A binder at this site had to cover exposed hydrophobic side chains while satisfying the acidic and basic groups scattered among them, on a surface made of helices and an adjoining N-terminal loop. The target was an antitoxin Xre/MbcA/ParS-like toxin-binding domain-containing protein from Pseudomonadota, possibly a single domain of it, and the binder was a 120-residue nanobody.

Target sequence: MQKMNLEDRIALTRAVVGLLDSWGVGAAGQIALLALPAGTRPGAVRQFRQNTAFPESEQVMERIEHLIGIADALRTSYPRNAHMGNIWMNRTNHRFDDRTPLAAMLEDGLGGIIAVRTHLDCAYDWYISGSDGASR

Starting nanobody: QVQLQESGGGLVQPGGSLRLSCAASGSISGAFLLGWYRQDPGKGRELVALIIRPHLVSYAGSVKGRFTISRDNAKNTVYLEMSSLKPEDTAVYYCNAQLRLPSGSFESFWGQGTQVTVSS

All structures and outcomes were computed, with each edit's effect inferred from a predicted interface rather than measured. Numbering is sequential along each chain and follows no antibody scheme. Each trial began from the baseline, the best design up to that point.

Trial 1 paired S105L with S108K in the binder's CDR3. Ser105 only grazed the target's Met1 and Gln2, and Ser108 had no consistent partner. The double variant was predicted to bind better and became the baseline. Leu105 lay against Met1, Gln2 and Lys3, while Lys108 hydrogen-bonded to Gln2 and the Lys3 backbone. A firmer hold on the target's N-terminal loop probably helped, though this trial could not separate the two edits.

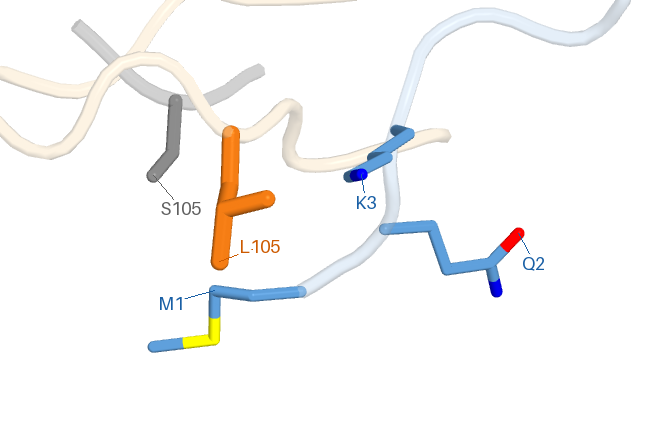
S105L beside target Met1, Gln2 and Lys3, with the old side chain in gray, the new one in orange and target residues in blue. In every panel, a dashed line is a polar contact in that particular model; a bond that most other predictions lack is treated as absent in the text.

Trial 2, R100F, replaced a CDR3 arginine that formed a salt bridge with the target's Glu65. Predicted binding was much weaker. The phenylalanine rested on target Met61 but offered the carboxylate nothing, which suggested that hydrophobic contact could not stand in for the charge pair.

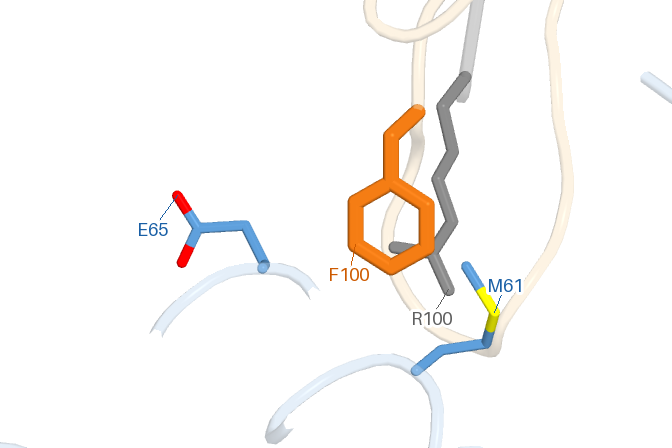
R100F with target Met61 and Glu65.

In trial 3 the edit was S58Y in CDR2, where the serine touched the target's Ala11 and hydrogen-bonded to its backbone. This design ranked higher and was carried forward. Tyr58 still covered Ala11 and also lay against target Arg14, forming a hydrogen bond with it. Tyrosine likely suited the spot because an arginine presents both a surface for the ring and polar groups for the hydroxyl.

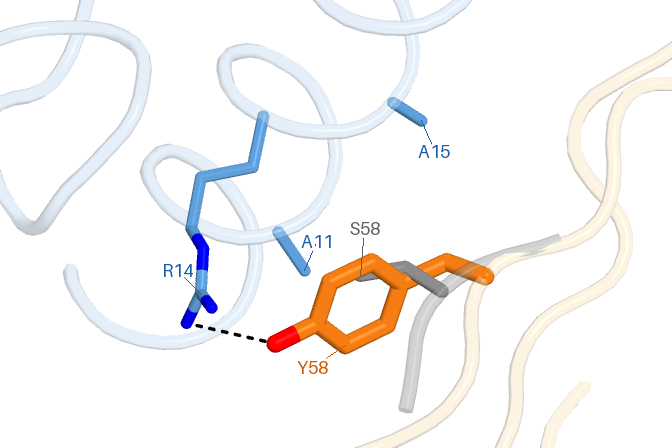
S58Y with target Ala11, Arg14 and Ala15.

Trial 4 made R100Y. In this baseline the binder's Arg100 was salt-bridged to the target's Glu58 and Glu65 and leaned on Met61. The variant underperformed in silico by a wide margin. Tyr100 touched Met61 and Glu65, but the salt bridges were gone. With or without a hydroxyl, an aromatic ring seemed a poor substitute for a flexible cation between these glutamates.

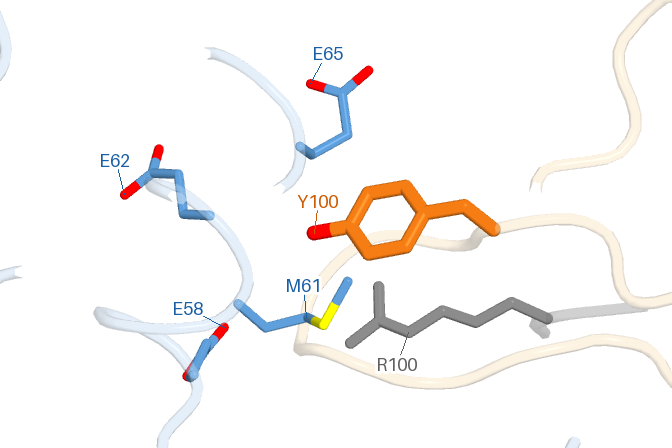
R100Y among target Glu58, Met61, Glu62 and Glu65.

Trial 5, L56I, changed a CDR2 leucine that sat against the target's Ala15, Val16 and Ile68. The result was a poorer predicted binder. Of those partners Ile56 kept only Ile68, and the binder's Pro54 lost its own contact with that residue. Since the two side chains are isomers, shape was the likely cause: branching nearer the backbone apparently left Ala15 and Val16 out of reach.

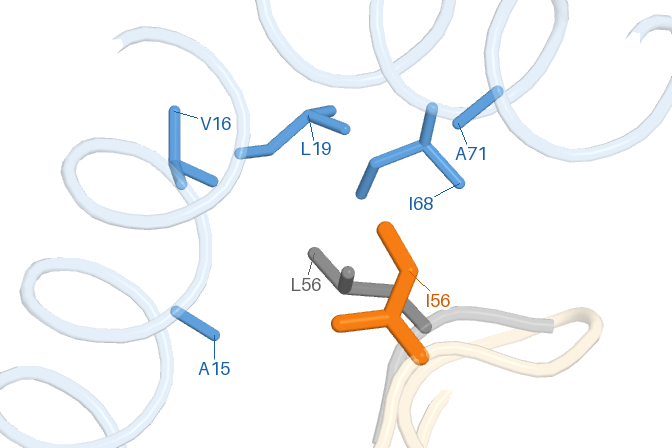
L56I with target Ala15, Val16, Leu19, Ile68 and Ala71.

Trial 6 introduced F32E in CDR1, whose phenylalanine nestled among the target's Met4, Leu12 and Met61. The design ranked far lower. No reliable binding arrangement emerged, so there were no new contacts to read. A carboxylate would presumably be costly to strip of water and bury among those nonpolar side chains.

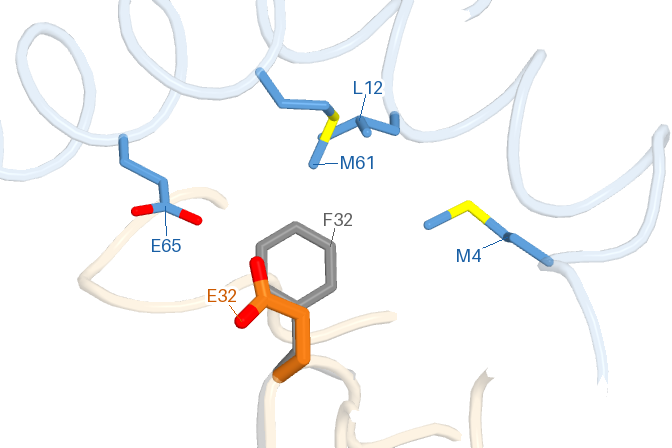
F32E, superimposed on the earlier design's pose, with target Met4, Leu12, Met61 and Glu65.

Trial 7 was Y58A, at the binder tyrosine that contacted the target's Ala11 and Arg14. It was predicted to bind worse. Alanine still touched Ala11 but lost both the packing and the hydrogen bond with Arg14. Other contacts shifted too, yet the result agreed with trial 3 in pointing to Arg14 as the source of tyrosine's advantage.

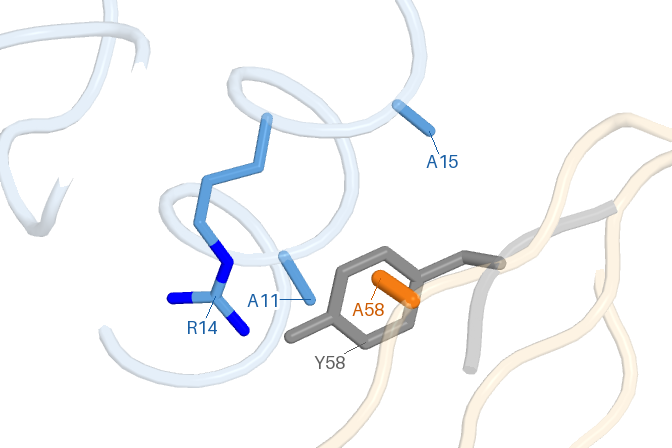
Y58A with target Ala11, Arg14 and Ala15.

In trial 8, F32L put an aliphatic side chain where the binder's ring met the target's Met4, Leu12 and Met61. Predicted binding was far weaker. Leu32 merely brushed Met4, Met61 and Ile68, and the binder's Pro54 and Leu56 both came away from target Ile68. In this background the smaller residue may have underfilled the patch and unsettled CDR2 as well.

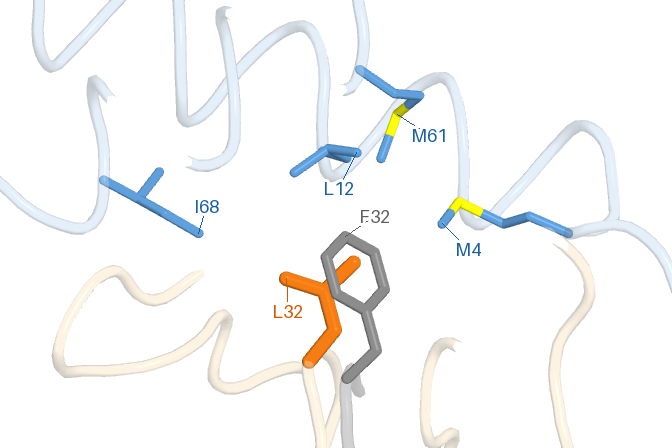
F32L with target Met4, Leu12, Met61 and Ile68.

Trial 9 made F106V in CDR3. Phe106 lay on the target's Met4 and shared a main-chain hydrogen bond with Gln2. The variant was a much poorer predicted binder. Valine preserved both interactions, while elsewhere the binder's Leu33 left target Asp8 and its His55 gained a hydrogen bond to Asp72. These contacts did not explain so large a drop, although valine may have buried less of Met4.

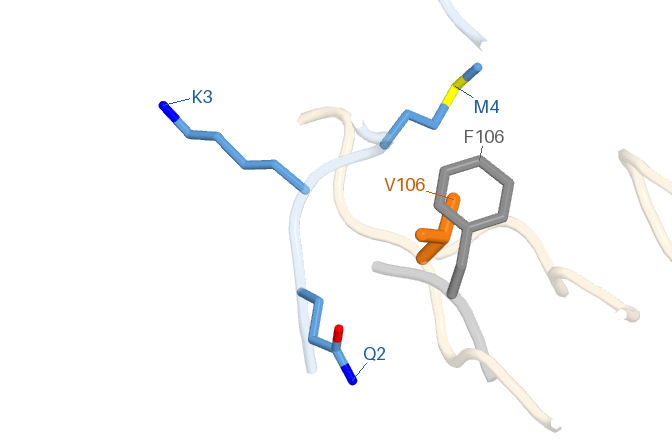
F106V beside target Gln2, Lys3 and Met4.

Trial 10, K108Y, exchanged the binder lysine that hydrogen-bonded to the target's Gln2 and Lys3 backbone. It ranked far below the baseline. Tyr108 stayed against Gln2 but bonded to the backbone of target Asn5 instead, and the binder's Leu33 and Tyr37 no longer packed against Asp8. The rigid ring perhaps fitted the N-terminal loop less well than a slender, charged lysine.

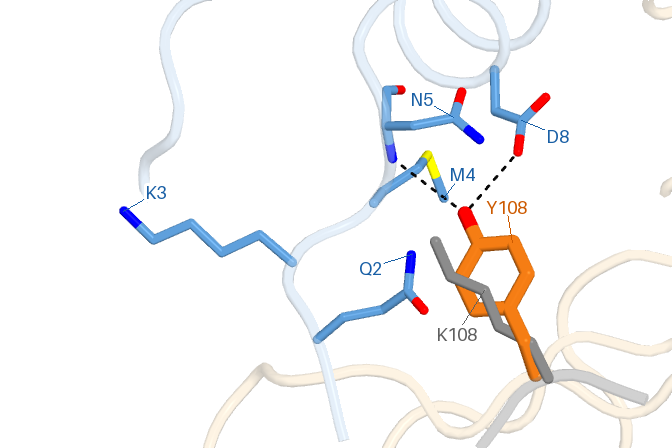
K108Y with target Gln2, Lys3, Met4, Asn5 and Asp8.

Trial 11 combined F32V and R53L. The binder's Phe32 occupied the target's Met4, Leu12 and Met61 patch, whereas Arg53 in CDR2 only skimmed Ile68. The pair underperformed badly in silico, and the nanobody could not be placed with confidence. Losing the ring was a plausible cause given the earlier edits at position 32, but R53L could not be excluded.

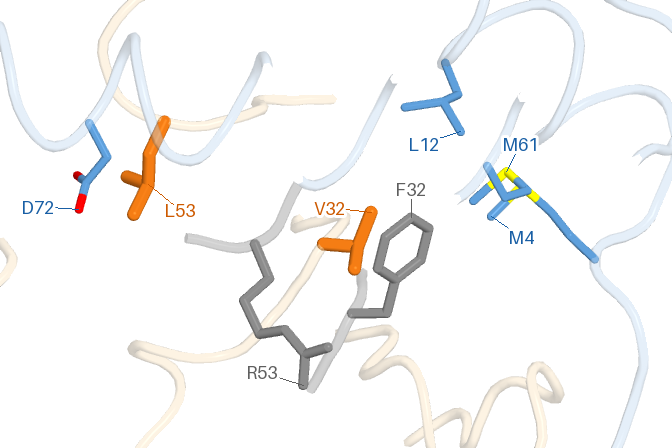
F32V and R53L with target Met4, Leu12, Met61 and Asp72.

Trial 12 joined L33Q to K108F. Leu33 in CDR1 contacted the target's Met4 and Asp8, and Lys108 held Gln2 and the Lys3 backbone. This design was predicted to bind much worse, and it too yielded no dependable complex. Either a polar amide beside Met4 or the loss of lysine's hydrogen bonding might have been responsible, or both.

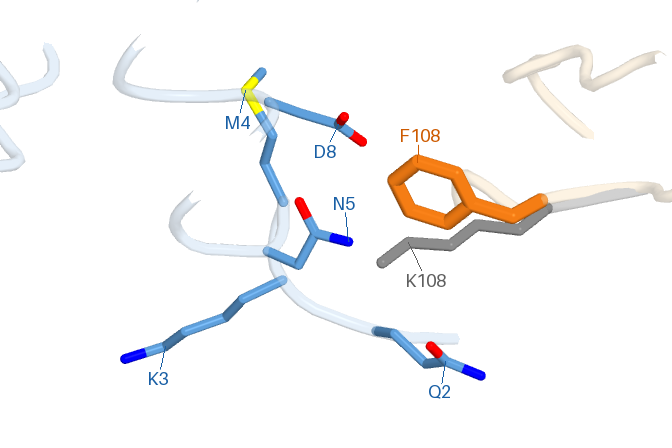
K108F, superimposed on the earlier design's pose, with target Gln2, Lys3, Met4, Asn5 and Asp8.

Trial 13, P54Q, replaced a CDR2 proline that rested on the target's Ile68 and Asp72. The variant outperformed the baseline in silico and took its place. Gln54 touched only Asp72, but the neighbouring Arg53 now settled on Ile68 and formed a salt bridge with Asp72, despite approaching the like charge of target Arg117. The benefit may have been indirect, with the loop seating better once free of proline's backbone constraint.

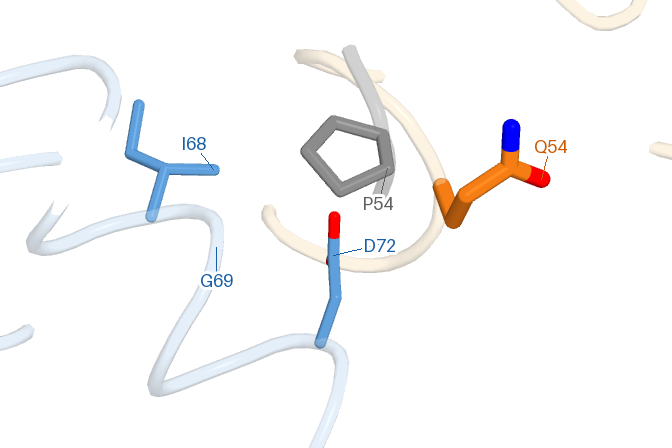
P54Q with target Ile68, Gly69 and Asp72.

In trial 14, L105G removed the binder side chain that lay along the target's Met1, Gln2 and Lys3. Predicted binding was essentially unchanged, and the baseline stayed. Gly105 made only glancing contact with Met1 and Gln2, and the binder's Lys108 lost its hydrogen bond to Gln2. Neither that bond nor the leucine's packing appeared to matter much.

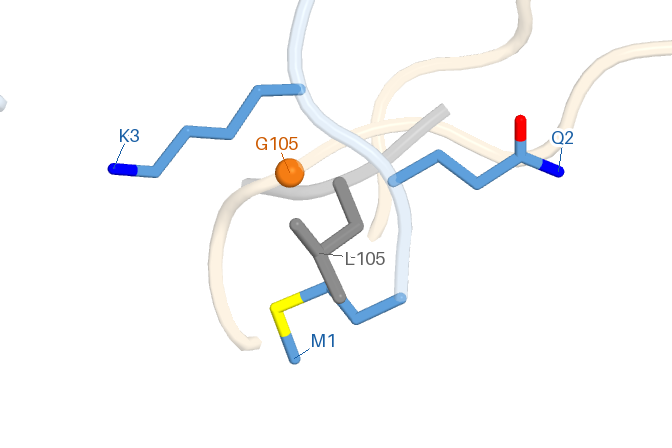
L105G beside target Met1, Gln2 and Lys3.

Trial 15 made R53N, at the binder arginine that touched the target's Ile68, paired with Asp72 and sat near Arg117. It ranked about level and was not adopted. Asn53 kept the Ile68 contact and hydrogen-bonded to Asp72. Giving up the salt bridge may have been offset by relief from the repulsion with Arg117.

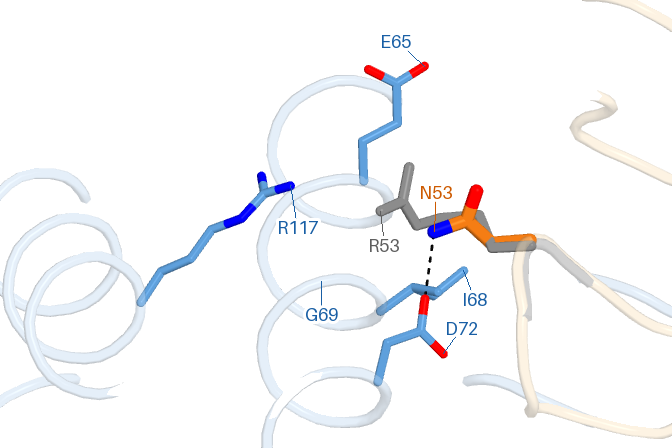
R53N with target Glu65, Ile68, Gly69, Asp72 and Arg117.

Trial 16, L105S, restored the starting residue in place of the leucine on the target's Met1, Gln2 and Lys3. The variant was predicted to bind about as well, and Leu105 remained. Ser105 contacted just Met1, while the binder's Phe106 picked up Lys3. With serine and glycine both tolerated, S108K looked the likelier source of the gain in trial 1, although the background had since changed.

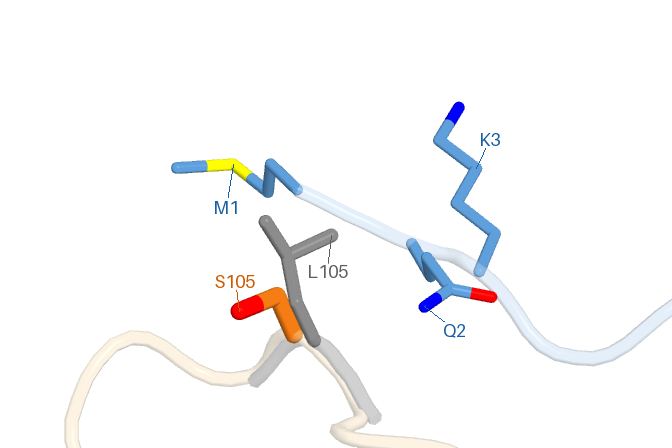
L105S beside target Met1, Gln2 and Lys3.

Trial 17 was H55N in CDR2. The histidine lay against the target's Asp72 and Arg75, and its backbone hydrogen-bonded to Asp72. The edit gave a comparable predicted binder and was not kept. Asn55 retained the backbone bond and the Arg75 contact and added a side-chain bond to Asp72. The main chain may have been doing much of the work here.

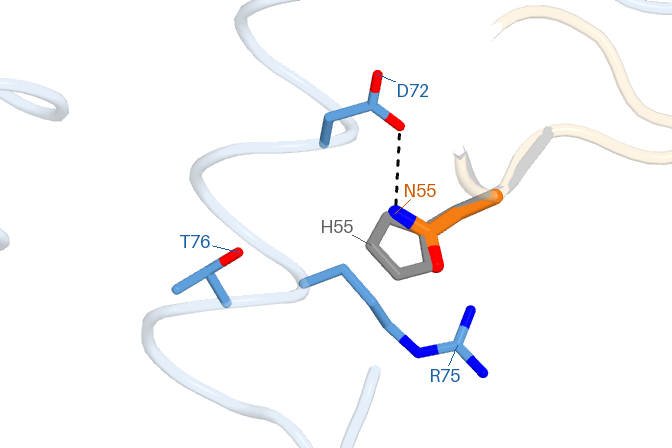
H55N with target Asp72, Arg75 and Thr76.

Trial 18 repeated F32L on the baseline that now carried Gln54, where Phe32 still contacted the target's Met4, Leu12 and Met61. The variant performed about equally in silico, and Phe32 stayed. Leu32 again made only faint contact with Met4 and Met61, so its own contacts did not explain the contrast with trial 8. This time, however, CDR2 kept its contacts, and the loop bearing Gln54 may have made the design less dependent on the ring.

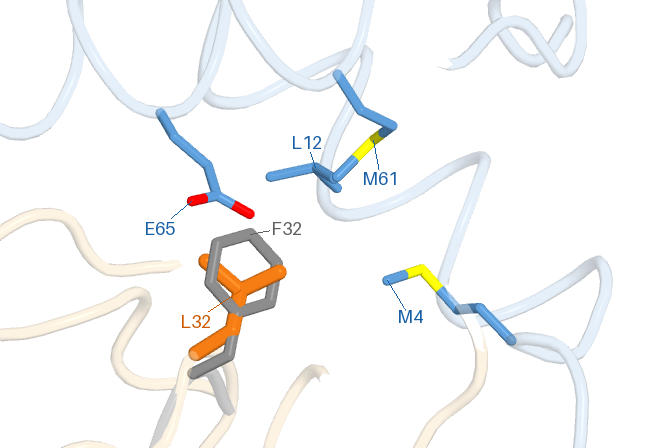
F32L with target Met4, Leu12, Met61 and Glu65.

The best design overall came from trial 13 and carried P54Q, S58Y, S105L and S108K. It ranked far higher than the start, and its interface was predicted with confidence.

Final nanobody: QVQLQESGGGLVQPGGSLRLSCAASGSISGAFLLGWYRQDPGKGRELVALIIRQHLVYYAGSVKGRFTISRDNAKNTVYLEMSSLKPEDTAVYYCNAQLRLPSGLFEKFWGQGTQVTVSS

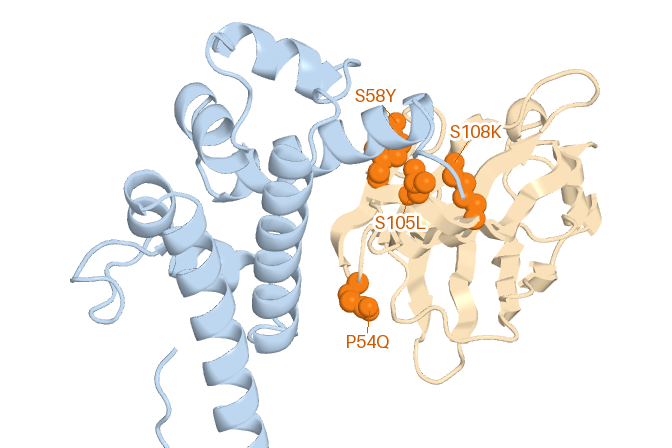
The whole final complex, with the target in pale blue, the binder in pale orange and side chains that differ from the start as orange spheres.

Taken together, the predictions favored a binder that held both the target's N-terminal loop and its helical face. In CDR3 that meant arginine at 100 for target Glu58 and Glu65, a large hydrophobic ring at 106 over Met4, and lysine at 108 beside Gln2 and the Lys3 backbone. In CDR1, phenylalanine at 32 was the safest cover for the target's Met4, Leu12 and Met61, with leucine tolerated only once Gln54 was present. In CDR2 they favored glutamine over proline at 54, leucine at 56 reaching target Ala15 and Ile68, and tyrosine at 58 against Arg14. The binder's Tyr37, Gln98 and Leu47 backbone supplied hydrogen bonds to target Asp8 or Glu7, but were never varied.

Binder position 105 accepted small residues, and 53 and 55 each accepted asparagine, with little predicted effect. The changes to avoid were aromatic rings in place of the cations at 100 and 108, a negative charge at 32, isoleucine at 56, and small side chains at 58 or 106.